The target is 2,5-diamino-6-(ribosylamino)-4(3H)-pyrimidinone 5'-phosphate reductase from the TACK group: MPKPYVIIVSAASIDGRIASKTGYSRLSCPFDLRRLHEVRASVDAIMVGANTVINDDPSLTPRYVKAIKNPIRVIIDGKLRIPLTAKVITNKEAPTIIVTTEQSDRNKTAQLMNMGVEVWVMGKERVNLRDVLEKLFTEKGVKRVLVEGGGHLNWELIKEEIADEIRLTISPYVFGAGTSFIEGEGYPTTMEGPRLRLKSVNICECGQEVVLDYTIEKG

The starting design is a 65-residue minibinder: MEEIFKQMEAAVQFFLRNLEMAKEMAEGKDKEEQAVVLELVEEHYEALVFDIKKLIKKAEEELAQ

Modelled complex:
Amino acid sequence: MPKPYVIIVSAASIDGRIASKTGYSRLSCPFDLRRLHEVRASVDAIMVGANTVINDDPSLTPRYVKAIKNPIRVIIDGKLRIPLTAKVITNKEAPTIIVTTEQSDRNKTAQLMNMGVEVWVMGKERVNLRDVLEKLFTEKGVKRVLVEGGGHLNWELIKEEIADEIRLTISPYVFGAGTSFIEGEGYPTTMEGPRLRLKSVNICECGQEVVLDYTIEKG
Amino acid sequence: MEEIFKQMEAAVQFFLRNLEMAKEMAEGKDKEEQAVVLELVEEHYEALVFDIKKLIKKAEEELAQ
């Protein structure tokens, strides 16, 4: 089945957290931020979960690098929880697709459409991520997708075996609690999940971060 | 309330640390590279403003209880 190449990119604390128990999520140095924008410029779509939009209000556009066109911003929001004031809605520099479910408020769907946002209903109780990726490929010509988290979206992509690559920046902090980089039901042993293959390791120019690249082997 | 002020301090310190690193990043670079660094600083500044506004709103909600 045709689908885009899916790259998960995240920064995390040494103990693998993307946010503290209070929701604090500021980890990346300027070199890591530049690396993120280079990836944004190299893909056809950028995907995030609703919590990332609520917590960080990211623009999800490539800045500071020359891009031929801005990637499509794809927001996975099964219950339409993101605020109408979010940058991905109000900033018109790039197209935005919000993907939701049959459980979302249809009045809010109409409001989003009136604001120029494309809305897809792709599932009953939870978003069908495989169908979303297929539709992006076939209807929007999307060949490469950057996923900027959060932890639950990352888990679903791994569980459904539709992620192809992971880049993880390890930042020199410990949170001890909070949202994991990949968070969900979990695997009971190393035998149930996908095998990863190390692609590269780089030390950041800041001297304090390590960038790990892994590919995900297909089962 | 004390925790909210501590989080505001963390937001400011994050910005200041990254500003210092941006200064090093820009040193010796041509004008085009320096402009890129300034835009990275702008993005960190935007994050600071967002974080502070969010914390102020949280404090206002607590005071309304």

The binder lays two helices across a site that includes the target's loop from Tyr24 to Cys29 and the helix bearing Pro30, Phe31, Leu33, Arg34 and His37. Target residues Asn55 to Asp57, Arg63, Tyr64, Tyr173 and Cys206 complete the surface. All structures and binding outcomes here are computed, and none comes from an experiment.

What does Glu32→Gln, in the binder's second helix, do to the starting design?

Prediction: Computed binding stays about level. Neither side chain makes a lasting contact with the target, so the charge seems to matter little, although binder Glu39 and Glu43 lose hydrogen bonds to target Tyr64. The starting design remains the parent sequence, on which the next variant is built.

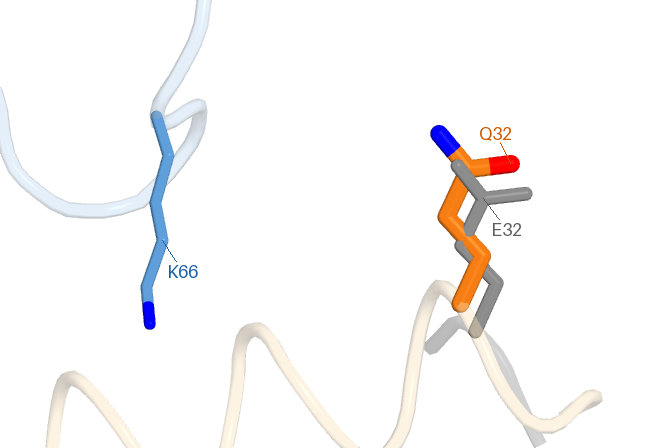
Glu32→Gln is shown with the old side chain in gray, the new one in orange and target Lys66 in blue. These views use one predicted model apiece and draw its polar contacts as dashes; the text follows the consensus of the predictions, so the two can differ.

How does the binder respond to Phe50→Asn, farther along the same helix?

Prediction: The modelled interaction gets weaker. The phenyl ring lies against target Asn55, Asp56 and Asp57, whereas asparagine offers only a hydrogen bond to the Asn55 backbone. That bond probably cannot replace the broad surface of a ring.

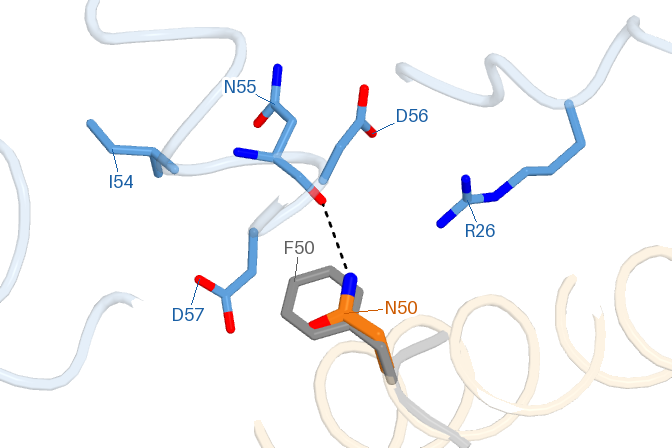
Phe50→Asn is shown with target Arg26 and Ile54 to Asp57.

What happens when Glu39→Gly removes a side chain from the second helix?

Prediction: Predicted affinity increases, and this variant becomes the parent sequence. Glu39 rests against target Tyr64 and hydrogen-bonds to it through the backbone, while glycine only grazes it. Elsewhere, binder Val36 gains contact with target Arg34, and binder Asn18 loses its hydrogen bond to the backbone of target Ser28. The helix may settle differently, but the contacts do not clearly explain the gain.

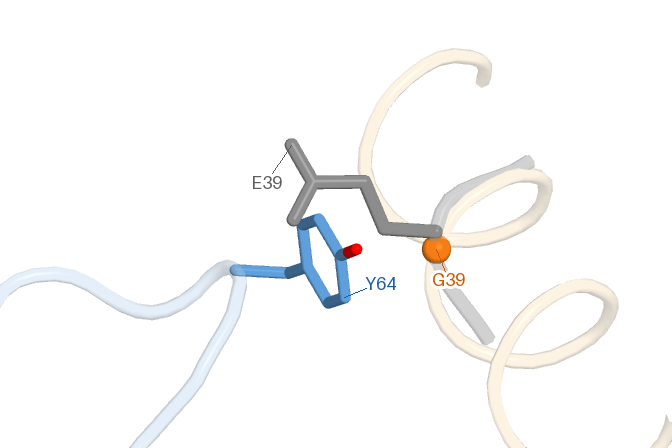
Glu39→Gly appears beside target Tyr64.

In the first helix, what follows from Ala10→Met?

Prediction: Computed binding goes down. Alanine sits against target Tyr24, but methionine finds no stable partner. The longer side chain may not fit where the first helix approaches this loop.

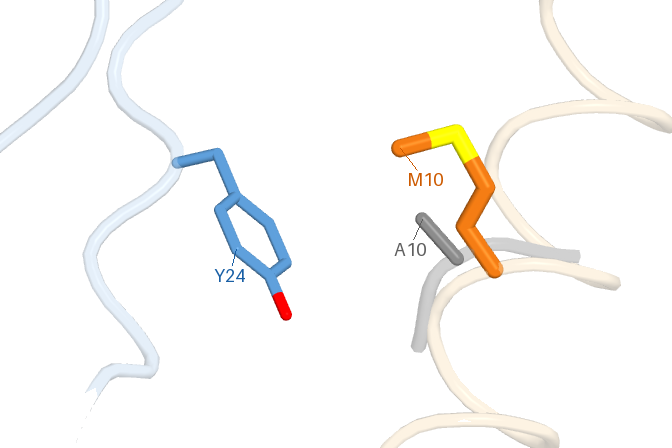
Ala10→Met appears beside target Tyr24.

What is the effect of Val36→Lys, which adds a positive charge to the second helix?

Prediction: The substitution is predicted to weaken binding. Valine touches target Arg34 and Tyr64, and lysine keeps only Tyr64, perhaps because the arginine repels it. Binder Met25 picks up contact with Arg34, and the hydrogen bond to the target's Ser28 backbone passes from binder His44 to Asn18.

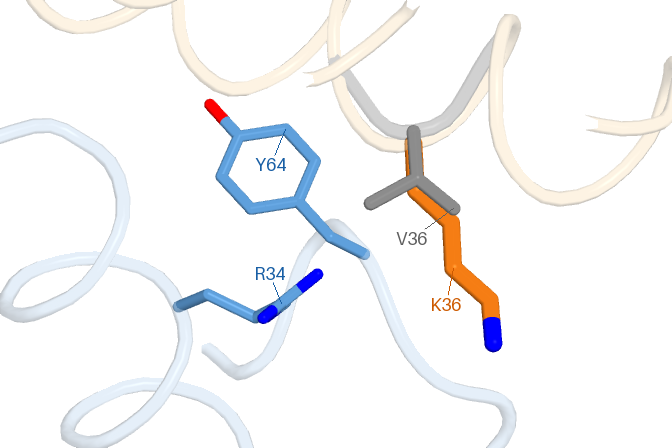
Val36→Lys is drawn with target Arg34 and Tyr64.

How does a negative charge on that helix, from Ala47→Glu, fare?

Prediction: Predicted affinity is essentially unchanged, and the parent sequence keeps alanine. Glutamate lies against target Arg26, which alanine only brushes, but forms no salt bridge with it. The hydrogen bond to target Ser28 again shifts from binder His44 to Asn18.

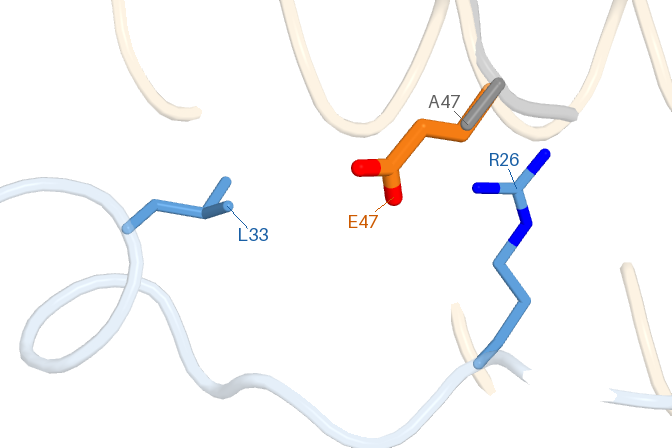
Ala47→Glu is drawn with target Arg26 and Leu33.

One helical turn away, what does Asp51→Gln do?

Prediction: Predicted affinity decreases. Aspartate forms a salt bridge with target Arg26, while neutral glutamine holds no steady contact. The charge pair appears to be worth more than the contacts gained, between binder Phe14 and target Tyr173 and between binder Asn18 and target Ser28.

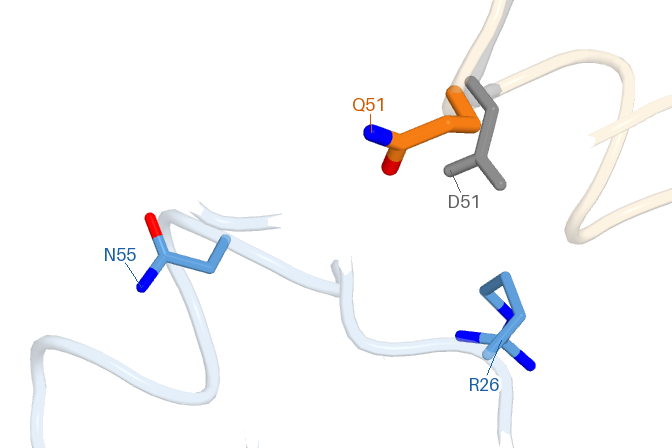
Asp51→Gln is shown near target Arg26 and Asn55.

What if Glu43→Ile places a hydrophobic side chain midway along the second helix?

Prediction: The modelled interaction is about as strong as before, so Glu43 stays. Both residues touch target Leu33 and His37. Isoleucine gives up the hydrogen bond to His37 and leans on target Arg63 and Tyr64. Meanwhile, binder Val36 leaves Tyr64 and binder Glu46 loses a salt bridge to target Lys87, so gains and losses plausibly cancel.

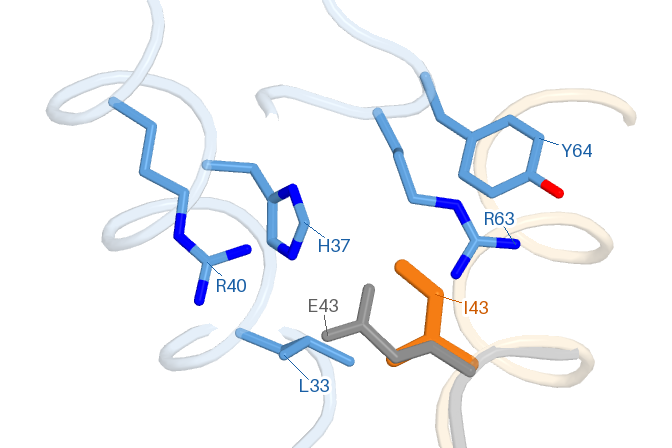
Glu43→Ile is shown among target Leu33, His37, Arg40, Arg63 and Tyr64.

Back on the first helix, what comes of Met21→Phe?

Prediction: Computed binding drops. Methionine reaches a largely nonpolar patch formed by target Cys29, Pro30, Phe31 and Cys206. Phenylalanine loses Phe31 while keeping the others, which suggests that its rigid ring matches the shape of the patch less well.

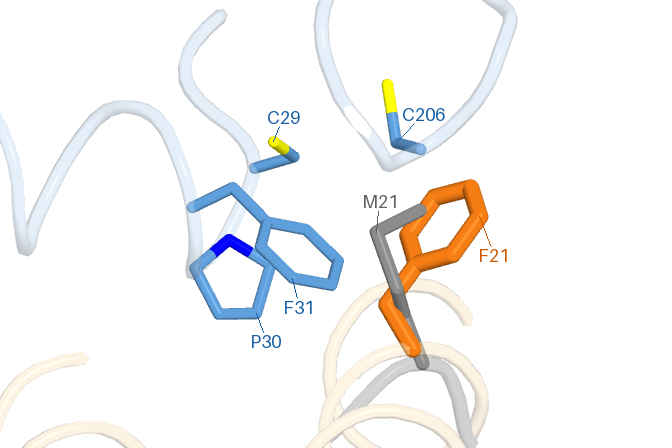
Met21→Phe is drawn with target Cys29, Pro30, Phe31 and Cys206.

And what comes of Met21→Ile at the same position?

Prediction: This substitution is predicted to strengthen binding, and it joins Gly39 in the parent sequence. Isoleucine holds on to target Pro30, Phe31 and Cys206, while binder His44 takes over the contact with target Cys29. Binder Glu46 loses its salt bridge to target Lys87. Taken with the phenylalanine variant, this suggests that the patch suits a compact hydrophobic residue that still reaches Phe31.

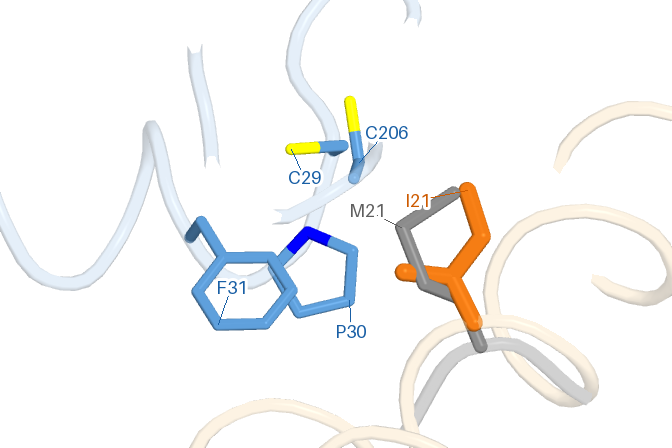
Met21→Ile is drawn with target Cys29, Pro30, Phe31 and Cys206.

What does the charge reversal Glu60→Lys do near the end of the second helix?

Prediction: Computed binding holds roughly steady, and the substitution is not carried forward. Neither residue engages the target. A salt bridge between binder Glu43 and target Arg63 disappears at no evident cost.

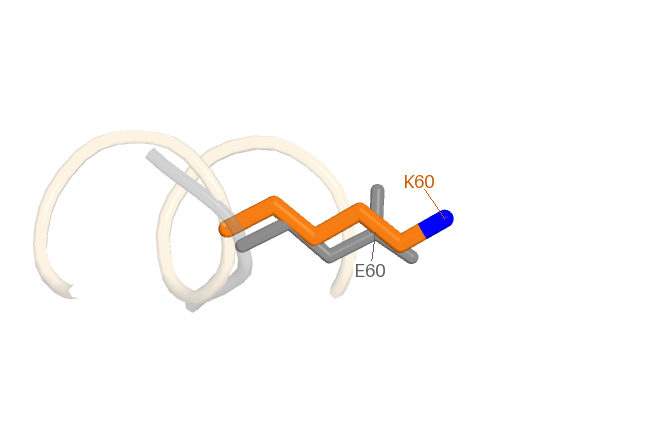
Glu60→Lys is shown with no target residue near enough to draw.

How does Ala10→Gly in the first helix affect the design?

Prediction: The modelled interaction gets stronger, making this variant the parent sequence. Alanine by now only skims target Tyr24, and glycine has no lasting contact, but binder Gln7 comes to rest on target Thr22. Since methionine at this position also lacks the Tyr24 contact, size is the likelier explanation: a smaller residue may let the helix approach the loop more closely.

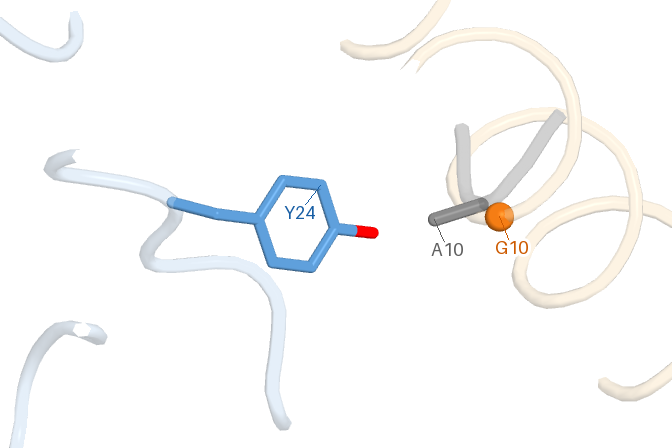
Ala10→Gly appears beside target Tyr24.

What happens when Phe50→Tyr adds a hydroxyl to the ring on the second helix?

Prediction: Predicted affinity hardly moves, and Phe50 is retained. Tyrosine still covers target Asp56 and Asp57, trading contact with target Asn55 for a hydrogen bond to the backbone of target Ile54. Binder Lys54 also gains a hydrogen bond to Asn55. Set beside the asparagine variant, this points to the ring as the useful feature.

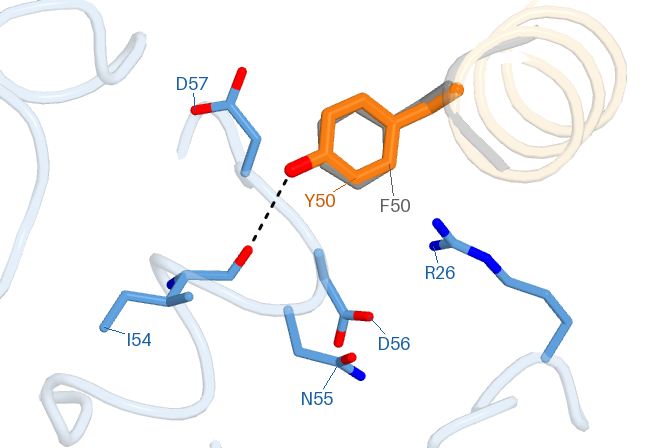
Phe50→Tyr is shown with target Arg26 and Ile54 to Asp57.

What is the result of Arg17→Ile in the first helix?

Prediction: Computed binding is much the same, and the parent sequence keeps arginine. Arg17 lies against target Tyr173 and hydrogen-bonds to it, whereas isoleucine scarcely reaches it. Binder Asp51 also loses some close contact with target Arg26. The contacts do not explain why these losses are tolerated.

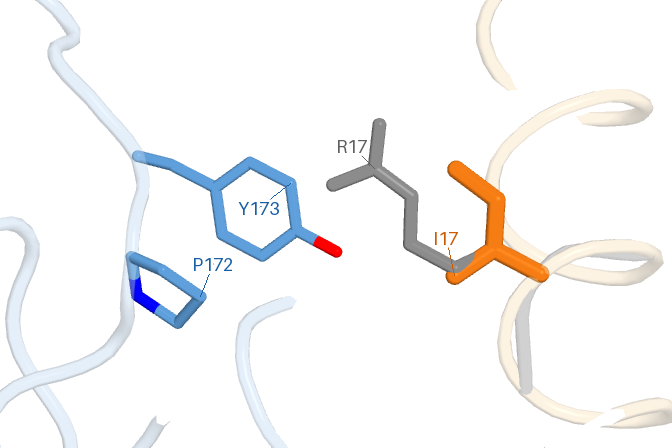
Arg17→Ile is shown near target Pro172 and Tyr173.

How does the second helix respond to Val36→Trp?

Prediction: The modelled interaction weakens. Tryptophan keeps valine's contacts with target Arg34 and Tyr64 and adds target Val65. However, binder Leu40 comes away from Tyr64, and binder Arg17 no longer lies against target Tyr173. The large ring may gain its extra contact at the expense of the fit elsewhere.

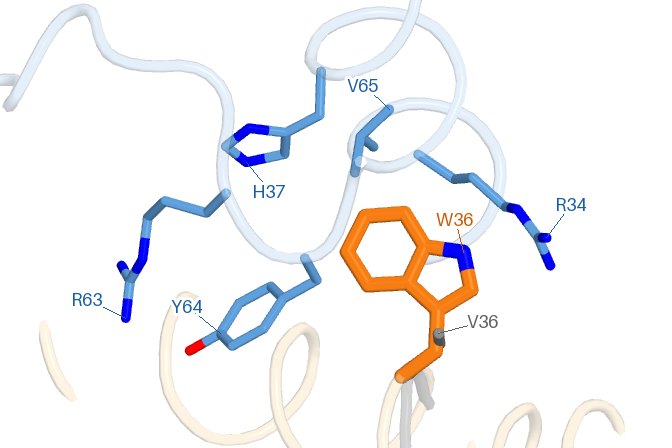
Val36→Trp is shown among target Arg34, His37, Arg63, Tyr64 and Val65.

The best design overall carries Ala10→Gly + Met21→Ile + Glu39→Gly. Its predicted binding is far stronger than that of the starting design, and its interface is modelled with confidence.

Its sequence is: MEEIFKQMEGAVQFFLRNLEIAKEMAEGKDKEEQAVVLGLVEEHYEALVFDIKKLIKKAEEELAQ

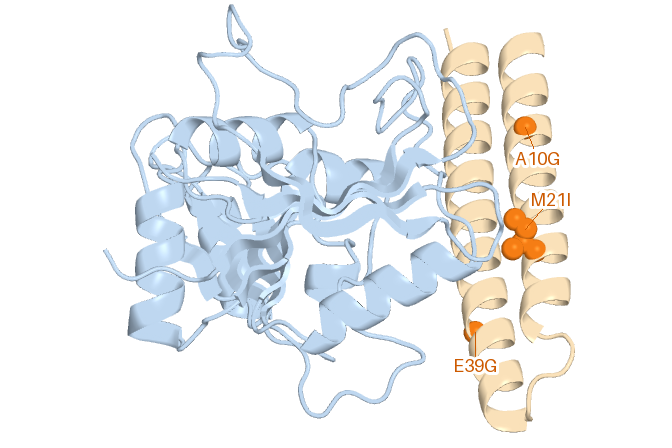
The final complex is shown with the target in pale blue, the binder in pale orange and the substituted residues as orange spheres.

Against this target, the predictions favor a hydrophobic center. Binder Ile21 and Met25 cover target Pro30 and Phe31, while binder Val36 and Leu40 meet target Arg34 and Tyr64. Compact, branched side chains do best at binder positions 21 and 36. Position 50 favors an aromatic ring over target Asp56 and Asp57, and position 51 an aspartate paired with target Arg26. Glycine is the preferred residue among those tried at positions 10 and 39, even though it usually destabilizes a helix.

Binder Phe14, Glu33, His44, Glu46 and Lys54 also contact the target, but no variant tests their importance. Binder positions 17, 32, 43, 47 and 60 tolerate the substitutions tried. The predictions argue against methionine at 10, bulky rings at 21 or 36, lysine at 36, a small polar residue at 50 and loss of the negative charge at 51.